User: The target is a SnoaL-like domain-containing protein from Geodermatophilus, possibly just one domain of it.

Target sequence: MASGLALQDIHPAVERTVDDGDVEGFVALYTADACLVGPDGATVVGAEAIREAMTPLFALRGRMTVTTRHVVEVGDLALMSSEWSYTAGDVRLSGITSEVVQRQPDGGWLYVIDHPYAAPASGATAPEAQAPATAGA

Starting nanobody sequence: QVQLVETGGGLVQPGGSLRLSCTASGFISPGEFMTWYRQAPGKQRELVAVISNFLRFTNYTDSVRGRFTISRDNTKNMVYLQMNSLKPEDTAVYYCNVQGDGSWGQGTQVTVSS

In silico complex, binder last:
Amino acid sequence: MASGLALQDIHPAVERTVDDGDVEGFVALYTADACLVGPDGATVVGAEAIREAMTPLFALRGRMTVTTRHVVEVGDLALMSSEWSYTAGDVRLSGITSEVVQRQPDGGWLYVIDHPYAAPASGATAPEAQAPATAGA
Amino acid sequence: QVQLVETGGGLVQPGGSLRLSCTASGFISPGEFMTWYRQAPGKQRELVAVISNFLRFTNYTDSVRGRFTISRDNTKNMVYLQMNSLKPEDTAVYYCNVQGDGSWGQGTQVTVSS
Repeated sequence: MASGLALQDIHPAVERTVDDGDVEGFVALYTADACLVGPDGATVVGAEAIREAMTPLFALRGRMTVTTRHVVEVGDLALMSSEWSYTAGDVRLSGITSEVVQRQPDGGWLYVIDHPYAAPASGATAPEAQAPATAGA
Repeated sequence: QVQLVETGGGLVQPGGSLRLSCTASGFISPGEFMTWYRQAPGKQRELVAVISNFLRFTNYTDSVRGRFTISRDNTKNMVYLQMNSLKPEDTAVYYCNVQGDGSWGQGTQVTVSS
């Protein structure tokens, strides 16, 4: 039994860390050299840079919903996508991700690449062939 | 090393408007966010507004929400705070900041008096 997170637990952990305001728990979901990708393809690399980039979001103490769209596991790599939304008062953010996670030596999974703005969210539409959407507010 | 210069402060009557500017010299990395803080006499510095291009979001402290707007011009390396419907409680020295390198500007005084 791995001591880290199982693959299916990654998206719930993202939700939980954001909902709890736990920026260190969120950063712990990433490898030491992981890459977080912004909407224009700009990147931040490493735990320190990810923490700094995410600090303003965690300071808001908002709520996040993450709905898994696909998971494709091949060996020690998995390609994932989710649709997410975040709400804190009047702040509303959303997106569809493209994510690469990697099995670590302890058997747990961590992000190596996280691109939360790979596509715009589909909105509040009911689930269908396209990924389910959770509309902001 | 990032150097920050705040301008645009002044004396204004309640209900008036001011636009603060922050000029940054030096490199600001894509993940760094820009903030406005303010400090009234005898009080701790408080967050007013934040802008993160990386997260595609802006946010405000509750007391200014709907009245103040933060914006950024990356081509000029400038950040703005448009302040509308000013109130006496908005009187403070306003500072911009880059979260991530800890640099502070000199601040600009805003005085709202009836």

Where does the nanobody sit?

Expert: It covers a largely nonpolar patch formed by target strands around L36 and V44 and a helix carrying A53, P56 and L57. Binder F54, L55 and F57 in CDR2 supply much of the contact, helped by P30 and F33 in CDR1. Numbering is sequential along each chain and follows no antibody scheme. Every structure and binding effect here is predicted, not measured.

User: Each variant starts from the incumbent, the best design so far. If N53L and T58V were made in the binder, would binding suffer?

Expert: Yes, predicted binding would suffer greatly. In CDR2, binder N53 only grazes target P39, and binder T58 grazes target V91. The variant has no reliable pose, and such light contacts do not explain the loss. The starting design stays.

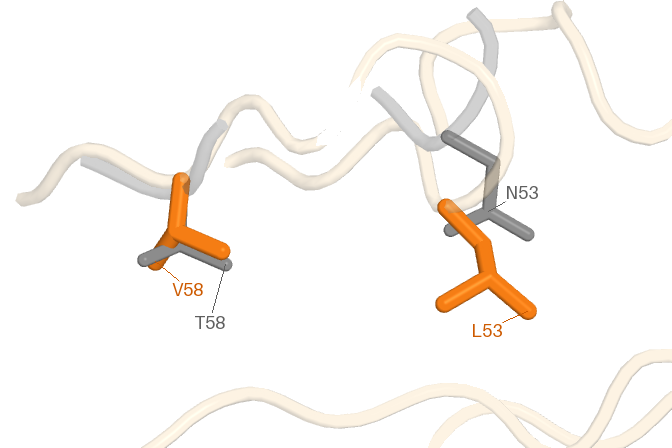
N53L and T58V on the earlier pose, with old side chains gray and new ones orange; target residues, blue in close-ups, are too distant to appear here. Throughout, dashed lines are the polar contacts of just the one model drawn; the discussion ignores those that don't recur across predictions.

User: In the computational model, does F57L tighten or loosen the complex?

Expert: It tightens the modelled complex, and this variant becomes the incumbent. Binder F57 lies against target P56, L57, L60, V91 and L93; leucine keeps target P56, L57 and L93. The pose shifts, moving binder P30 from target A42 to V44 and A53, while binder L55 gains target A53 and loses a backbone hydrogen bond to target Y117. A smaller hydrophobic side chain may let CDR2 settle more comfortably.

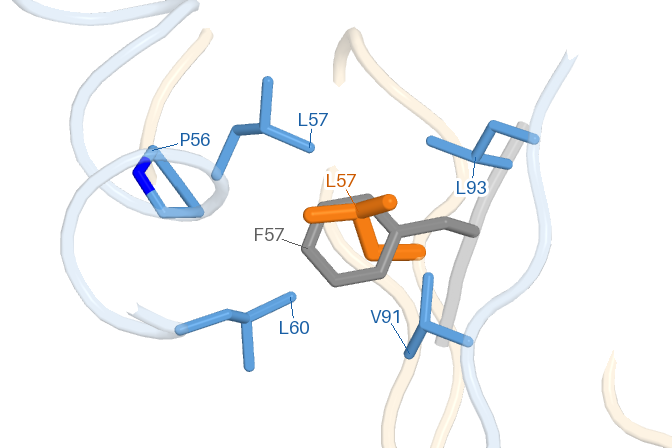
F57L with target P56, L57, L60, V91 and L93.

User: Does G31S with R56G improve binding, or is it a liability?

Expert: It's a large predicted liability. Binder S31 in CDR1 rests against target E52, which glycine only brushes, but removing binder R56 loses packing on target P39 and a salt bridge to target D40. A new backbone hydrogen bond between binder N74 and target D40 apparently cannot compensate.

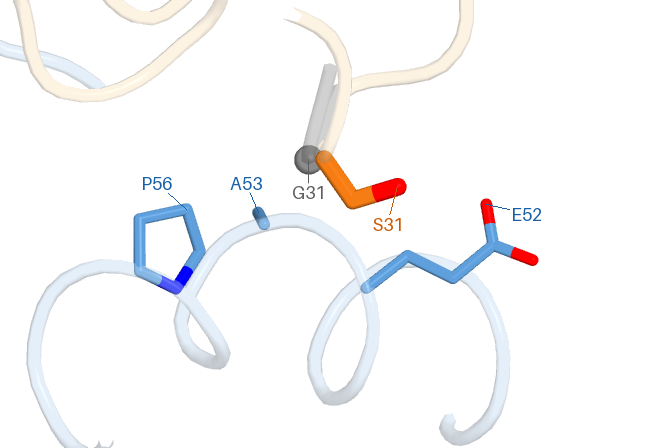
G31S with target E52, A53 and P56.

User: Predict the direction in which P30A, L55R and R56N together shift affinity.

Expert: Downward; predicted affinity drops sharply, with no dependable pose. In the incumbent, binder P30 and L55 cover nonpolar target residues, including V44 and M54 respectively, and binder R56 pairs with target D40. Burying a charge or losing that pair could hurt, but the edits cannot be separated.

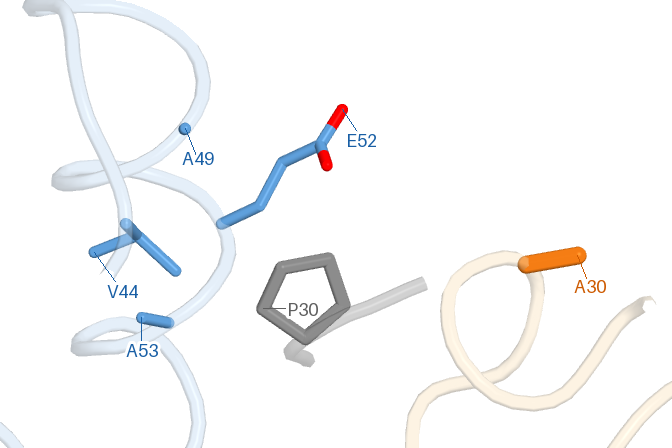
P30A on the earlier pose, with target V44, A49, E52 and A53.

User: Claim: the variant with G31S alone and the incumbent bind about equally. True or false?

Expert: False; the variant is predicted to bind worse. Serine again meets target E52, while binder L55 loses target A53. The drop is smaller than with R56G included, suggesting that the arginine helps in this setting.

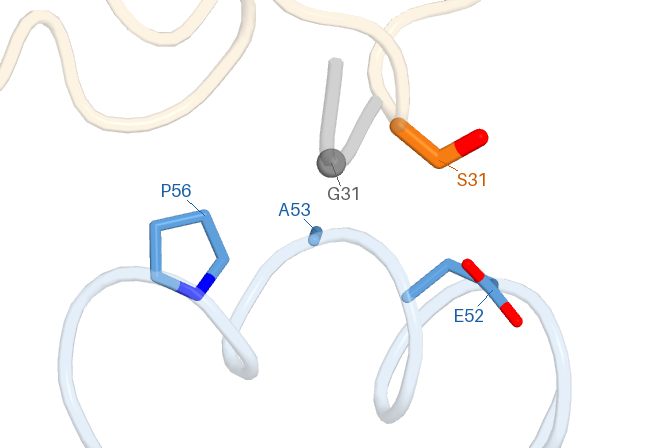
G31S beside target E52, A53 and P56.

User: If L57Y were made, would binding suffer?

Expert: Yes, computed binding would suffer badly. Binder L57 nestles against target P56, L57 and L93, and the tyrosine variant cannot be placed confidently. Since phenylalanine does fit here, the added hydroxyl may be a poor match for this oily patch.

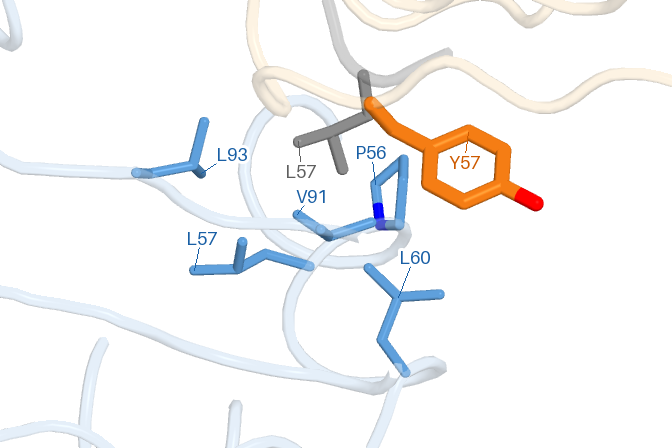
L57Y on the earlier pose, with target P56, L57, L60, V91 and L93.

User: Does F54W tighten or loosen the modelled complex?

Expert: It loosens the modelled complex. Binder F54 contacts target L36, V37, G38, T43, V44 and A53. Tryptophan keeps these and adds target A42, but the pose shifts: binder P30 and L55 leave target A53, while binder F33 and V50 gain contacts on the helix. The larger ring may unsettle its neighbours despite touching more itself.

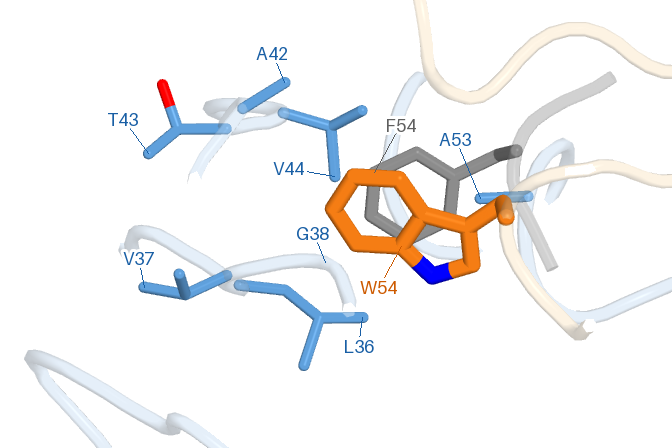
F54W with target L36, V37, G38, A42, T43, V44 and A53.

User: Does combining G31Y, F54W and L55Y improve binding, or is it a liability?

Expert: It's a severe liability in the prediction, and no clear pose emerges. Binder G31, F54 and L55 all lie near target A53, so enlarging them together plausibly crowds the helix.

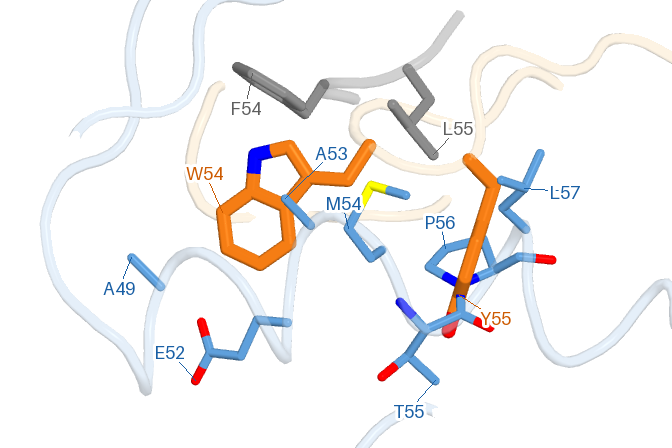
F54W and L55Y on the earlier pose, with target A49 and E52 through L57.

User: Which way do F33K and F54V shift affinity?

Expert: Downward; expected affinity falls steeply. Binder F33 leans on target P56, and binder F54 spans the target's strands and helix. The new contacts are uncertain, but exchanging these rings for a charged chain and a short branched one probably sacrifices hydrophobic packing.

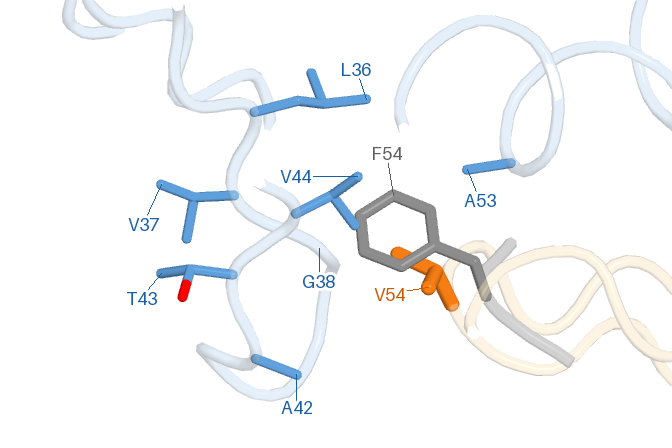
F54V with target L36, V37, G38, A42, T43, V44 and A53.

User: Claim: the L55F variant and the incumbent bind about equally. True or false?

Expert: False; it is predicted to bind far worse, without a trustworthy pose. Binder L55 fits against target A53, M54 and L57. Phenylalanine is also hydrophobic, so its larger, flatter shape is the likely problem. The incumbent still carries only F57L.

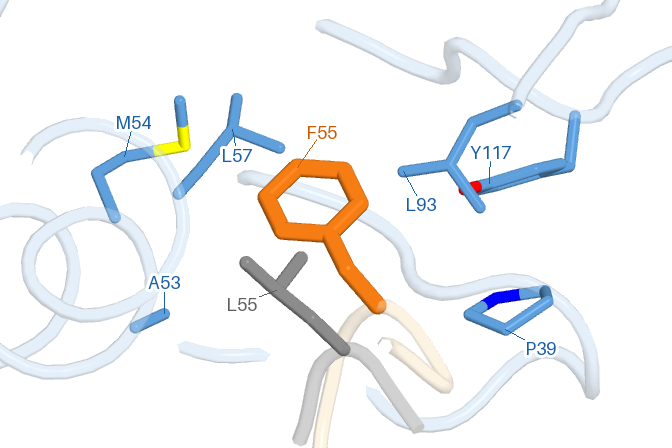
L55F with target P39, A53, M54, L57, L93 and Y117.

User: If G31S and E32K were made, would binding suffer?

Expert: No, predicted binding would actually improve, and both edits are kept. Binder S31 now skims target T43 and V44, and binder position 32 has no steady contact before or after. In the shifted pose, binder F33, V50 and F54 gain target T55, P56 and A42 respectively, while binder P30 and L55 lose some packing. Since G31S alone is unfavorable, E32K appears responsible, perhaps because a positive charge better suits a site bearing target D40 and E52.

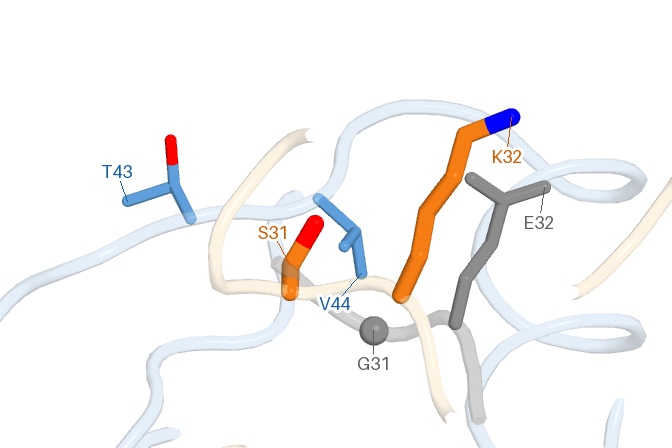
G31S and E32K with target T43 and V44, the old binder laid onto the new pose.

User: In the model, does Q99K tighten or loosen the complex?

Expert: It greatly loosens the modelled complex. Binder Q99 in CDR3 touches and hydrogen-bonds to target E52. Lysine could in principle pair with that glutamate, but no convincing pose results. This incumbent may depend on glutamine's particular geometry.

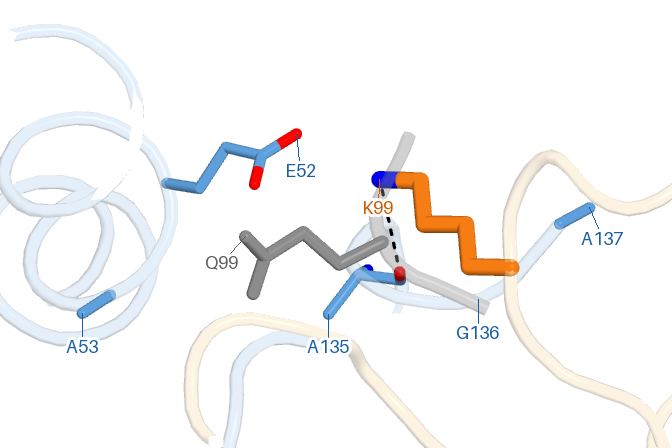
Q99K with target E52, A53, A135, G136 and A137.

User: Do F33S, N53L and Q99K together improve binding, or are they a liability?

Expert: Neither; they are about neutral in the prediction, so the incumbent stays. Binder F33's packing on target T55 and P56 dwindles to a light touch on P56, and binder L53 and K99 have no steady partners. The pose shifts, however, and binder S31 meets target A49 and hydrogen-bonds to target E52. That may replace the glutamine's bond, explaining why Q99K is tolerated here.

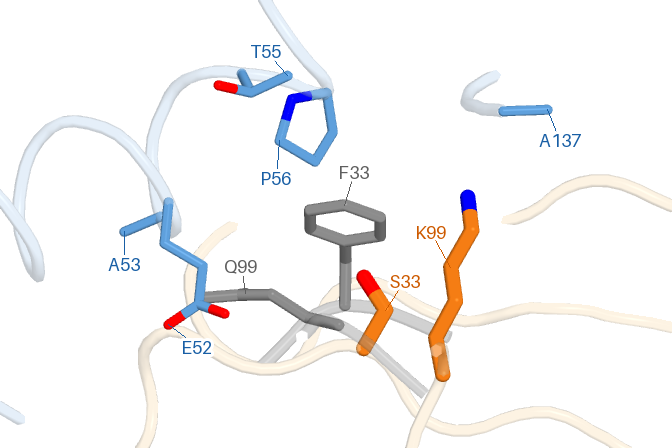
F33S and Q99K with target E52, A53, T55, P56 and A137.

User: Predict how R56G, D101S and G102D shift affinity.

Expert: Downward; computed affinity drops a long way, and the binder adopts a different pose. Binder R56 lies against target P39, Y117 and P127, whereas glycine merely grazes target A129. The edited CDR3 positions make no lasting contact in either design.

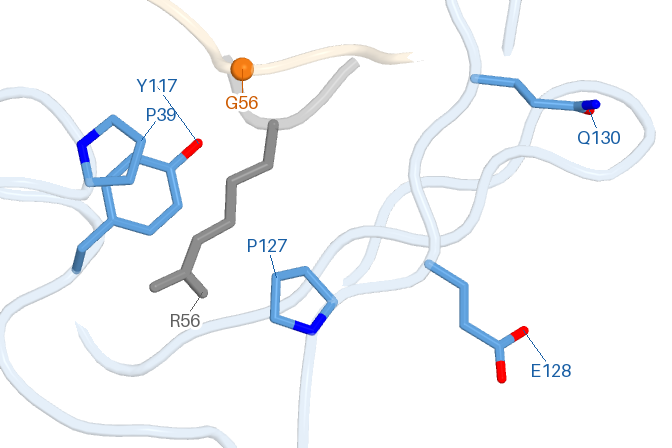
R56G with target P39, Y117, P127, E128 and Q130.

User: Claim: with just R56G and D101S, the variant and the incumbent bind about equally. True or false?

Expert: False; predicted binding is again far worse, so the loss does not require G102D. The arginine's contacts vanish, and binder S101 finds no steady partner. Binder S29 and P30 shift onto target E52, while binder F33, V50 and F54 lose contacts. R56G is a plausible cause, but an indirect effect of D101S remains possible.

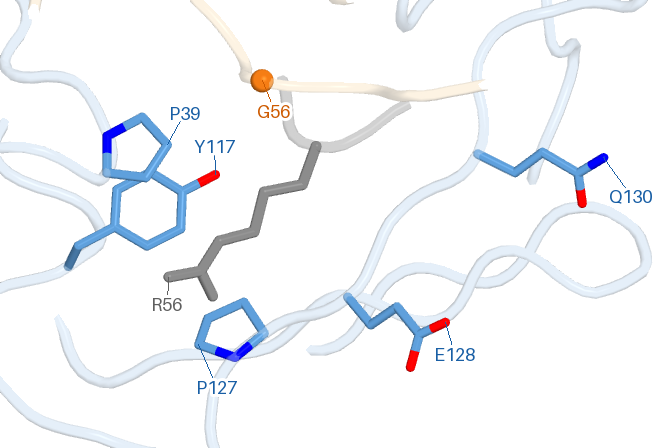
R56G beside target P39, Y117, P127, E128 and Q130.

User: If F33S, N53L and R56G were made, would binding suffer?

Expert: No, modelled binding would improve, making this variant the incumbent. The edited residues touch little: binder S33 brushes target P56, while binder L53 and G56 lose their predecessors' contact with target P39 and find no steady replacement. As the pose shifts, binder F54 leaves target A42 and T43, and binder S31 settles against target A49 and E52, hydrogen-bonding to the latter. That bond appears in both variants containing F33S and N53L, suggesting that the pair favors a pose in which binder R56 is dispensable.

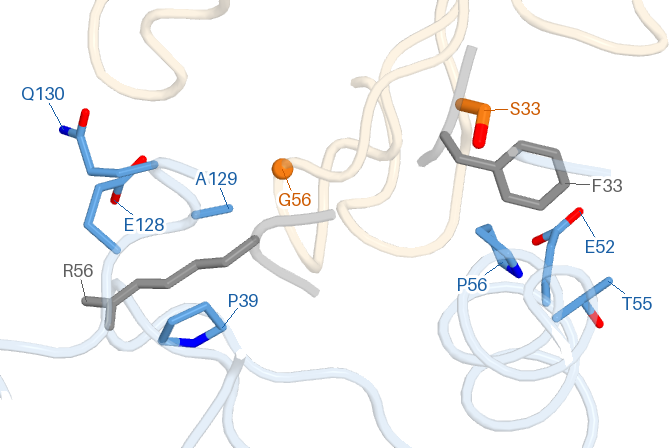
R56G and F33S with target P39, E52, T55, P56 and E128 through Q130.

User: Do S31W, L55F and T58R tighten or loosen the modelled complex?

Expert: They loosen it greatly in the model, leaving the pose unresolved. Tryptophan removes the serine hydroxyl that suits target E52, and L55F, already unfavorable alone, replaces a leucine resting on target M54 and L57. Binder T58 only skims target P132 and A133. Added bulk is a plausible cause, though no edit is isolated.

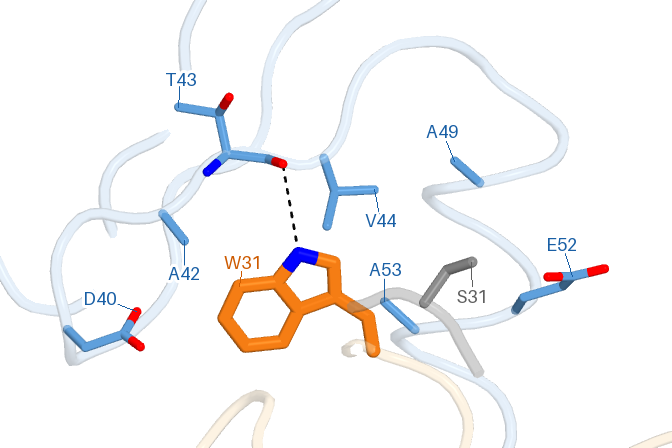
S31W with target D40, A42, T43, V44, A49, E52 and A53.

User: Does P30E improve binding, or is it a liability?

Expert: It's a predicted liability. Proline and glutamate both contact target A42, so the contacts do not explain it. Losing proline's rigidity or bringing negative charge to an acidic target might contribute.

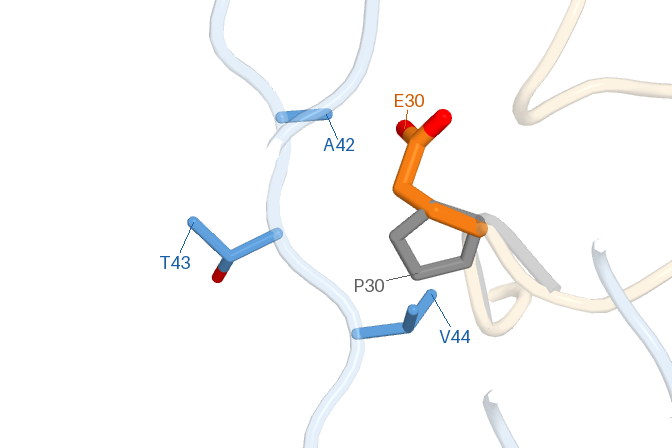
P30E with target A42, T43 and V44.

User: Which design is best overall, and what does this target want?

Expert: The best carries G31S, E32K, F33S, N53L, R56G and F57L. It is predicted to bind far better than the start, with moderate confidence in its interface.

Final sequence: QVQLVETGGGLVQPGGSLRLSCTASGFISPSKSMTWYRQAPGKQRELVAVISLFLGLTNYTDSVRGRFTISRDNTKNMVYLQMNSLKPEDTAVYYCNVQGDGSWGQGTQVTVSS

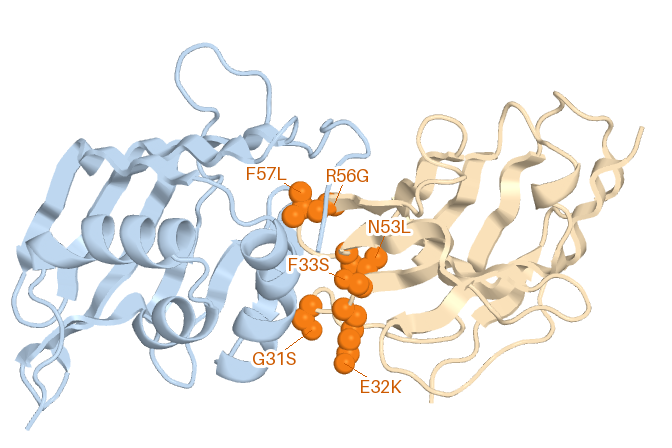
The final complex, with the target pale blue, the binder pale orange and side chains that differ from the start as orange spheres.

The predictions favor a closely sized hydrophobic core in CDR2. Binder F54 spans target L36, V37, G38, V44, A53 and M54; binder L55 meets target M54 and L57; and binder L57 covers target P56, L57 and L60. Nearby, binder P30 rests on target A42, and binder S52 on target P56.

Around that core, they favor polar and positive partners for the target's acids. In the final design, binder S31 hydrogen-bonds to target E52 and binder K32 forms a salt bridge with it. Binder framework residues R72 and N74 offer target D40 a salt bridge and a hydrogen bond respectively.

They disfavor tryptophan at binder position 54, aromatic rings in place of the leucines at 55 and 57, and glutamate at 30. G31S, N53L and R56G depend on their company: each appears in unfavorable variants as well as in the best design, so each is best judged together with its accompanying edits and the resulting pose.